Designing a minibinder for a DUF1273 domain-containing protein

The target is a DUF1273 domain-containing protein from Bacillota.

Target sequence: MTVTFCGHRTLEHPVQVKSWLREVVCDLIGQGANTFLLGGYGAFDLMAAQIVHELKAEFPNIESTLVLAYLSTDVDLQLYDNSLYPPLENIPPRYAISRRNRWLVENSDIVVAYVQHSWGGAATTLSFAAHKGKPIIVYPNKLDA

Starting binder: MEEEIKEFLEEVFKKKKKIEFPSLLSDKKKYTFLLKMKHDKNGKIKEAELTVRDKDGKILISVFLKK

This is the structural model for those sequences.
């Protein structure tokens, strides 16, 4: 089972989000998740990468893959077991990130999301996941707000 | 074709700032590419594979290098 992540570049409540995300990832591993696809950009994606990396000590069969939007990158690869450049060579550079995000969703069985507003790349990717009928686990919005 | 792909993969191992697909494969309407890499614990790329498919998704060639 393959899991990907979709979230904003900034986190309002990082301690609470991290606690939630770790529980979600552990539960998914218990359901047979062994492959985690990551975009590697923004606070939510980096938090997800760190959690998966730490959980390898307890679950040595899980693997993380950084999915690149560009062939050349300065991203530190230490958090990831693998990296991958998907078929994007025909995509204008300004659309590469959105097409990489589409590829993440299309090649995953489930999406774990931190999306707090309706604009931006994370919201667009989440909407795409919904249109593809992918299972989605969403960090709760501020229900009392 | 294979030799040019091996040269490309050598550039990937070096993590050069500017990496481009081989010019022999530049007909973007005929080919798609999937590049896969494995890292060691220090984030250094130790394995790389480029898979080239035709427009119908069939594999034309796959080249693997290990350092």

Every structure and binding change here is computed by a model, not measured.

Problem: The first candidate changes binder K to Y at position 15, I to Y at 19 and H to Y at 39. K15 rests against target L77, and I19 against target L71. Strand residue H39 hydrogen-bonds to the target's L77, Y80, D81 and S83. How does it fare?

Solution: Predicted affinity falls sharply, and no reliable pose emerges. Tyrosine may not fit histidine's hydrogen-bond network, though any of the mutations could be responsible.

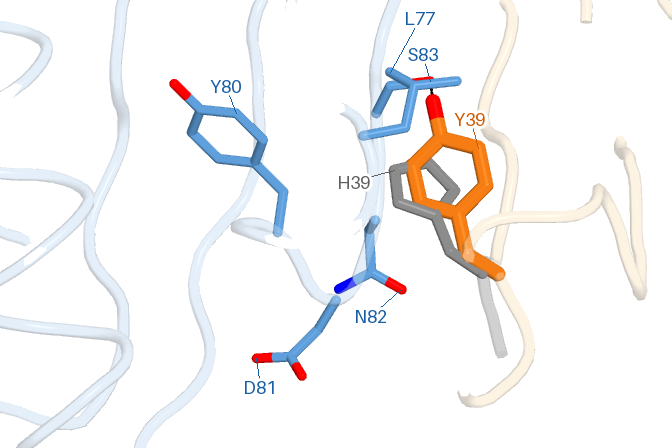
H to Y at position 39 near target L77, Y80 and S83, with the old side chain gray, the new orange and the target blue. Here and below, any dashes link polar atoms that lie close in one sampled model; a bond that most other predictions lack is treated as absent in the text.

Problem: Again from the start, E becomes R at position 10, F becomes Y at 21 and T becomes S at 32. Loop residue F21 lies against target L71, Y85 and E89, T32 grazes target P87 and E89, and E10 has no lasting contact. What follows?

Solution: The set is predicted to be beneficial and becomes the running best. Y21 keeps the same partners, and its hydroxyl may suit this partly polar patch, but the contacts do not explain the gain.

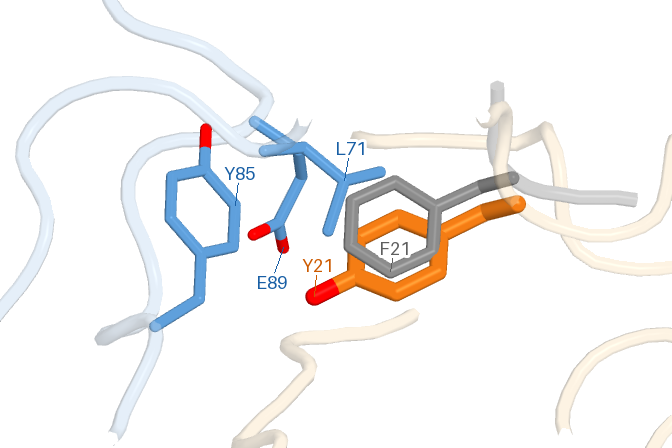
F to Y at position 21, with target L71, Y85 and E89.

Problem: On the binder's strand, F33 contacts target E89 and L35 pairs backbones with target Y85. What about F to E at position 33 and L to F at 35?

Solution: These are predicted to be strongly deleterious. F35 lies against Y85, but E33 loses E89, perhaps through charge repulsion, and binder F8 and I19 leave target L71.

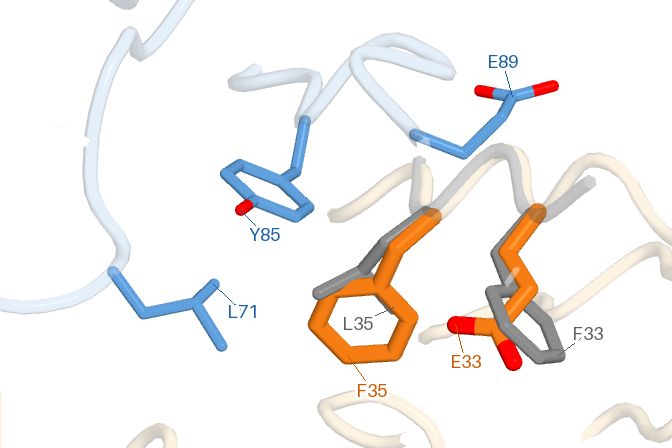
F to E at position 33 and L to F at 35, with target L71, Y85 and E89.

Problem: Consider K to E at position 15, L to H at 34 and L to R at 35. K15 now only brushes target V75 and L77, L34 leans on target L84, and L35 pairs with target Y85. Does affinity change?

Solution: Predicted affinity falls steeply. H34 adds target P86 and R35 bonds to target L71's backbone, but binder M37 and H39 lose contacts. Polar replacements for the leucines may unsettle the strand.

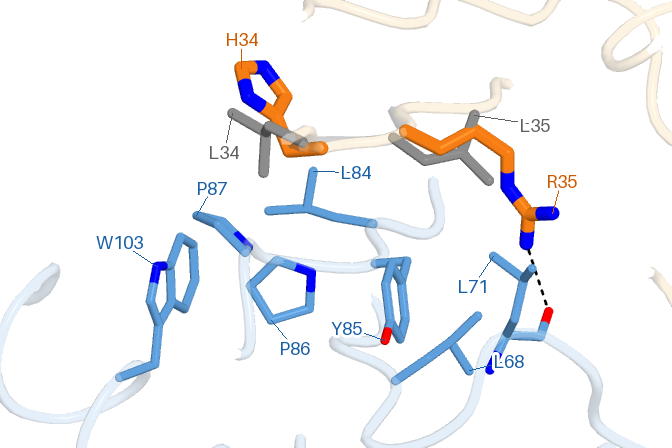
L to H at position 34 and L to R at 35, with target L71, L84 and Y85.

Problem: Binder loop residues N42 and G43 skim target Q78, and G43 also skims target L77. What do N to F at position 42 and G to M at 43 do?

Solution: The pair is computed to be highly unfavorable. M43 settles against L77 and Q78, but binder Y21 loses target Y85 and E89. The turn may need glycine's flexibility.

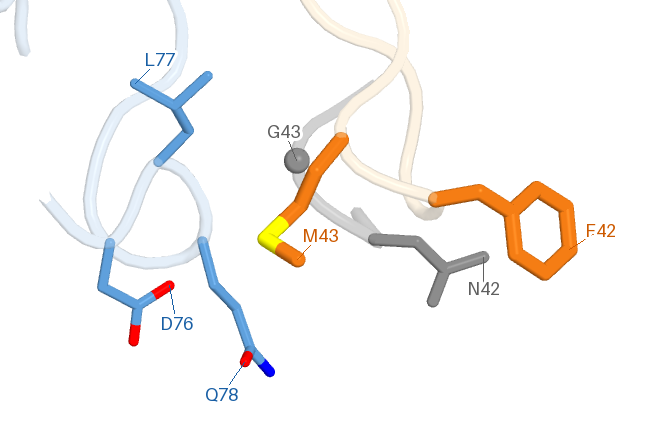
N to F at position 42 and G to M at 43, with target L77 and Q78.

Problem: Try S to Y at position 32, L to Y at 34 and N to Y at 42. These residues respectively graze target P87 and E89, rest on L84 and graze Q78. What is the result?

Solution: The mutations are predicted to be harmful. Y32 and Y34 meet target P87 and Y42 bonds to Q78, apparently too little to offset losing L84 at position 34 and binder K28's bond to target N90.

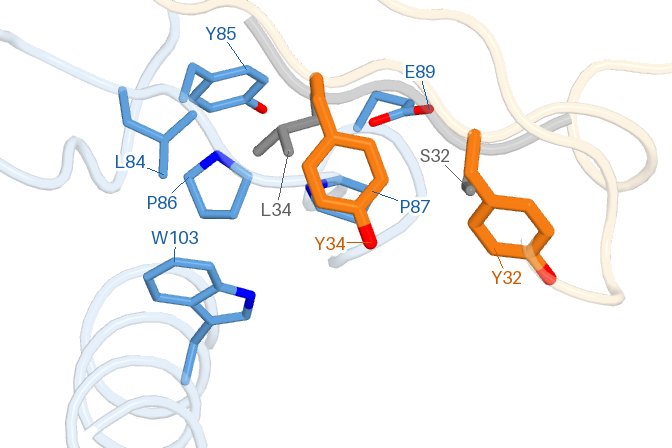
S to Y at position 32 and L to Y at 34, with target L84 and P87.

Problem: What about K to F at position 15 and N to T at 42, loop sites that lightly touch target L77 and Q78 respectively?

Solution: Predicted affinity falls a long way. T42 gains a backbone hydrogen bond to Q78, but F15 finds no partner. Binder I19 and Y21 both leave target L71, which probably matters more.

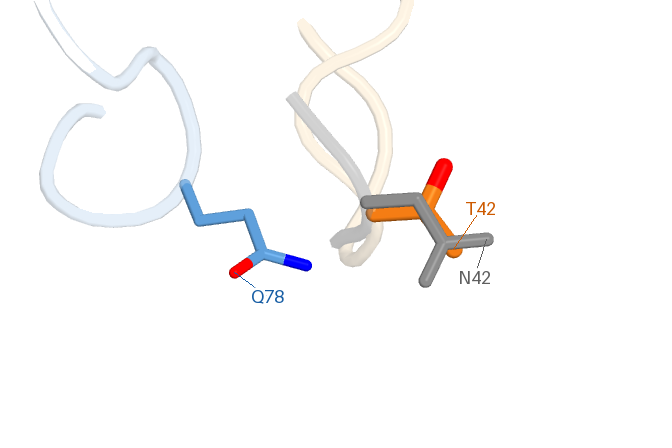
N to T at position 42, with target Q78.

Problem: Strand residues F33, L34 and M37 contact target E89, L84 and S83 respectively. How do F to L at position 33, L to F at 34 and M to W at 37 fare?

Solution: They are predicted to be very harmful. F34 reaches target W103 and W37 reaches target L68, while L33 keeps E89. Yet binder F8, I19 and Y21 lose contacts, suggesting that the larger rings displace the binder.

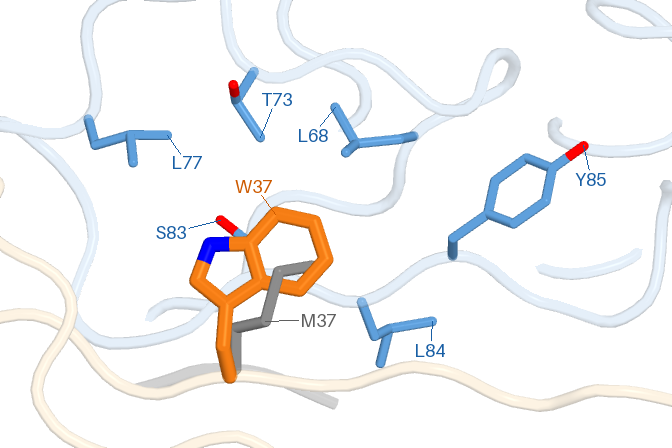
M to W at position 37, with target L68 and S83.

Problem: Take F to K at position 33, N to L at 42 and G to L at 43. F33 meets target E89, and the other two skirt target Q78. What happens?

Solution: The computed effect is severely unfavorable, with no dependable pose. Lysine could in principle pair with E89, but losing the turn's glycine may outweigh that.

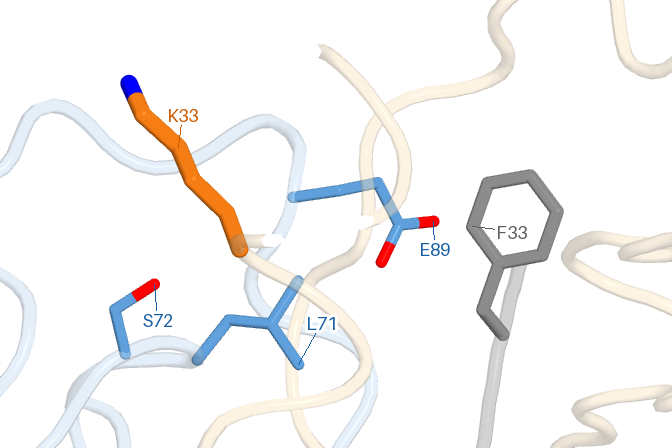
F to K at position 33, laid onto the earlier pose, with target L71, S72 and E89.

Problem: Next come K to G at position 29, a loop site without steady contact, and F to N at 33, whose backbone bonds to target E89. What is the effect?

Solution: Predicted affinity rises, and both mutations join the running best. N33 hydrogen-bonds to E89 and G29 brushes target N90, although binder K28 loses its bond there. A neutral amide plausibly suits the glutamate, but neither mutation is tested alone.

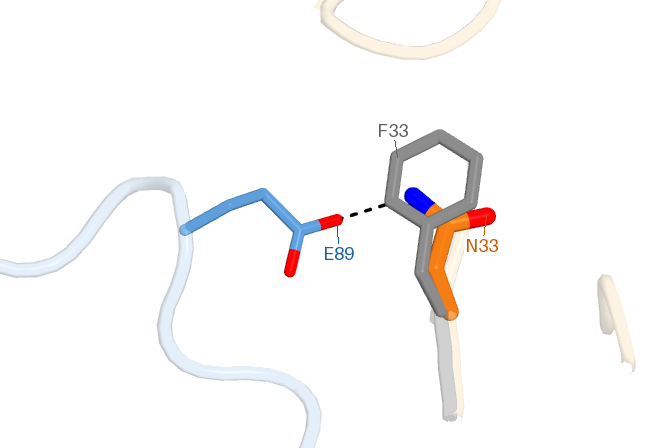
F to N at position 33, with target E89.

Problem: Y21 lies against target L71, Y85 and E89, while binder S26 and K41 graze target N90 and Q78 respectively. What do Y to F at position 21, S to F at 26 and K to E at 41 do?

Solution: They are predicted to be deleterious. F21 keeps its partners and F26 reaches E89, but E41 makes no lasting contact and binder K28 leaves N90. The missing hydroxyl is only one possible cause.

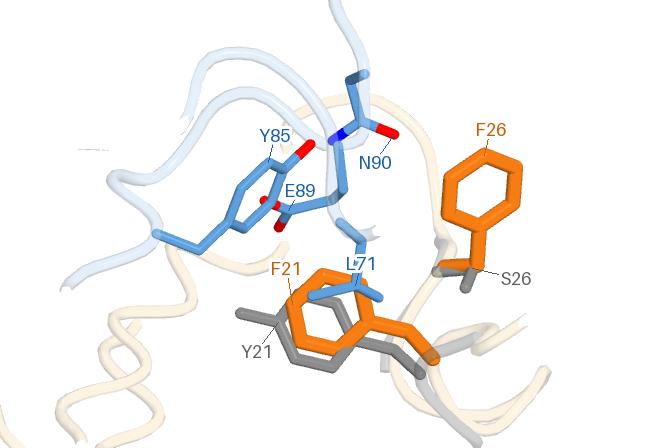
Y to F at position 21 and S to F at 26, with target Y85, E89 and N90.

Problem: Consider Y to F at position 31, K to E at 38 and G to T at 43. These sit lightly against target E89, D81 and Q78 respectively. How does the candidate compare?

Solution: Predicted affinity falls drastically, and the model finds no convincing pose. E38 may repel D81, and threonine may strain the turn.

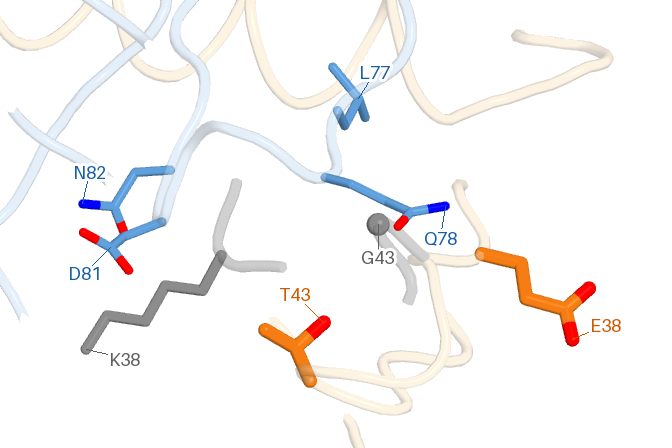
K to E at position 38 and G to T at 43, laid onto the earlier pose, with target Q78 and D81.

Problem: What follows from Y to R at position 21, K to G at 28 and N to F at 42? Y21 spans target L71, Y85 and E89, K28 rests on target N90, and N42 skims target Q78.

Solution: The set is predicted to be strongly harmful. R21 forms a salt bridge with E89 but gives up L71, G28 hardly reaches N90, and binder I45 leaves target L77. The charge pair seems a poor trade for nonpolar packing.

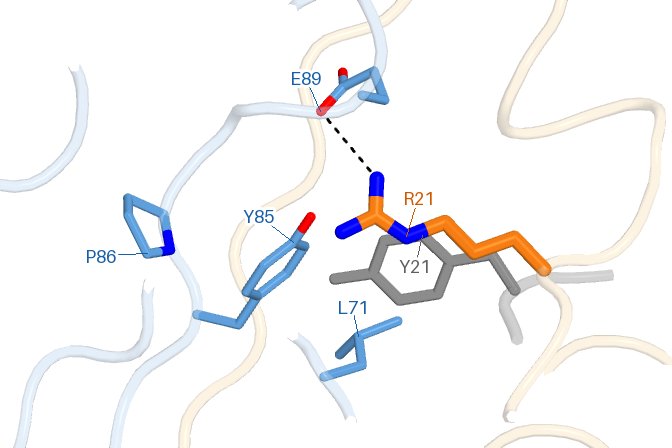
Y to R at position 21, with target L71, Y85 and E89.

Problem: N33 bonds to target E89, L35 to target Y85, and H39 to the target's L77–S83 stretch. What about N to F at position 33, L to F at 35 and H to R at 39?

Solution: The change is computed to be unfavorable, and the pose differs. F33 now pairs with Y85 and F35 with S83, while R39 bonds to target L77 and Q78. The strand appears to slip register, perhaps because arginine cannot replace histidine's network.

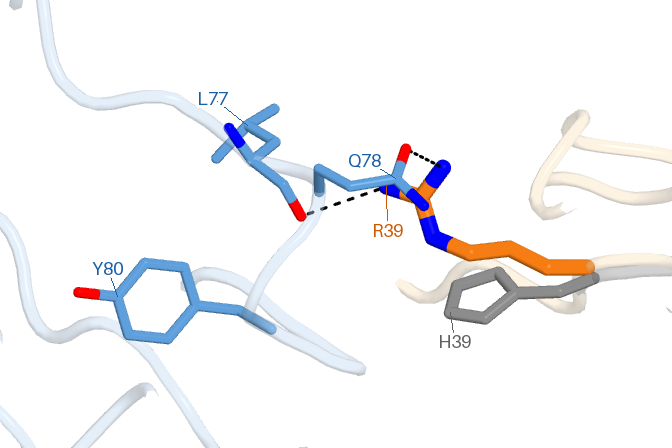
H to R at position 39, the old binder laid onto the new pose, with target L77, Q78 and Y80.

Problem: K becomes Q at position 18, which grazes target S72, and K becomes Y at 38, which grazes target D81 and N82. Does anything change?

Solution: The pair is predicted to be neutral and is not kept. Y38 rests against N82, while binder K36 trades target L84 for N82, so gain and loss may cancel.

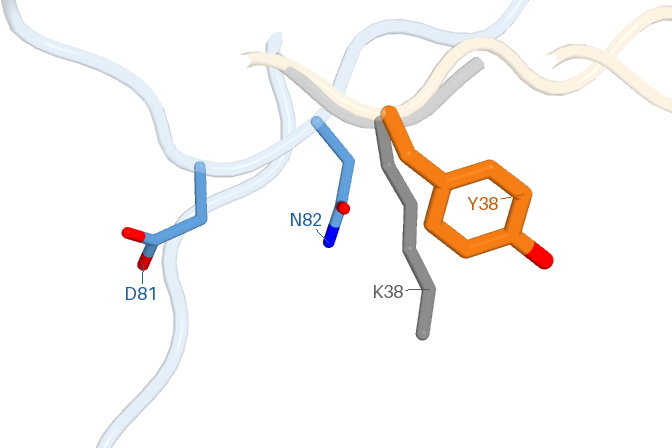
K to Y at position 38, with target D81 and N82.

Problem: Helix residue F8 touches target L71, and strand residues K36 and M37 touch target L84 and S83. How do F to I at position 8, K to Y at 36 and M to V at 37 fare?

Solution: Predicted affinity falls heavily. Y36 bonds to target N82, but I8 loses L71, V37 keeps only its backbone pairing, and binder H39 sheds hydrogen bonds. The shorter side chains probably leave gaps.

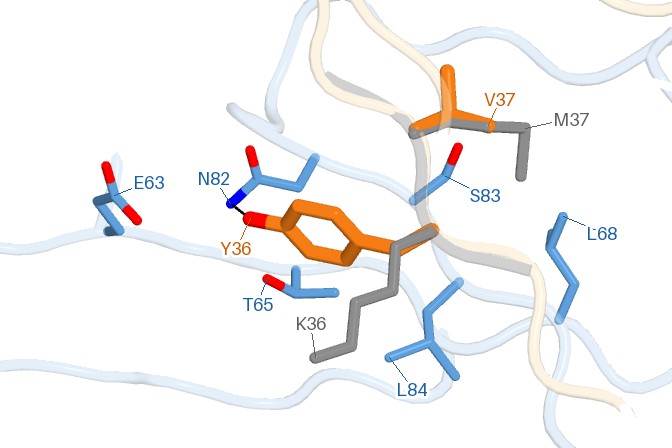
K to Y at position 36 and M to V at 37, with target N82, S83 and L84.

Problem: Try F to L at position 13, K to G at 15 and S to R at 26. Helix residue F13 and loop residue K15 have no steady contact, and S26 brushes target N90. What results?

Solution: The mutations are predicted to be helpful and enter the running best. Contacts stay the same and do not explain why; an effect on the binder's own fold is possible.

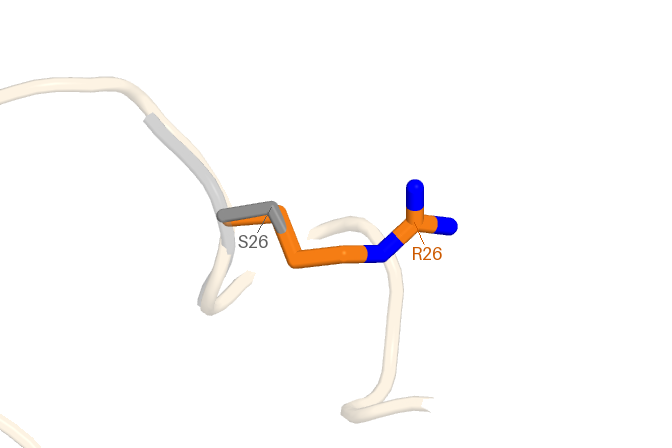
S to R at position 26, with no target residue close enough to draw.

Problem: K18 grazes target S72, K28 rests on target N90, and L35 pairs with target Y85. What do K to I at position 18, K to M at 28 and L to K at 35 do?

Solution: They are predicted to be severely deleterious, leaving no trustworthy pose. As with the earlier arginine, a charge at 35 may be poorly tolerated near target L71 and Y85.

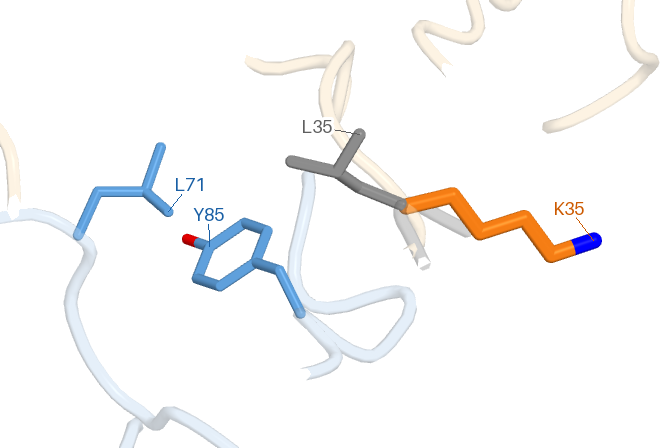
L to K at position 35, with target L71 and Y85.

The best design carries R10, L13, G15, Y21, R26, G29, S32 and N33. It has a confidently modelled interface and far higher predicted affinity than the start.

Final binder: MEEEIKEFLREVLKGKKKIEYPSLLRDKGKYSNLLKMKHDKNGKIKEAELTVRDKDGKILISVFLKK

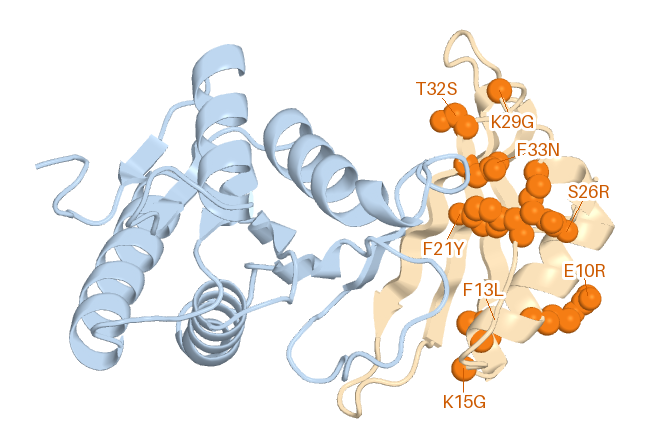
The final complex, target pale blue and binder pale orange, with changed side chains as orange spheres.

The predictions favor a binder strand whose positions 35, 37 and 39 pair with the backbones of target Y85, S83 and D81. They favor leucines at 34 and 35, methionine at 37, and histidine at 39 for its hydrogen bonds. Binder F8, I19 and an aromatic residue at 21 should cover target L71, with a neutral polar residue at 33 facing target E89 and I45 against target L77.

Although no mutation is tested alone, the predictions argue against bulky rings at 34 and 37, charges at 35, acids facing target D81 or E89, and replacing binder G43 or H39. New contacts tend not to help when they cost existing ones.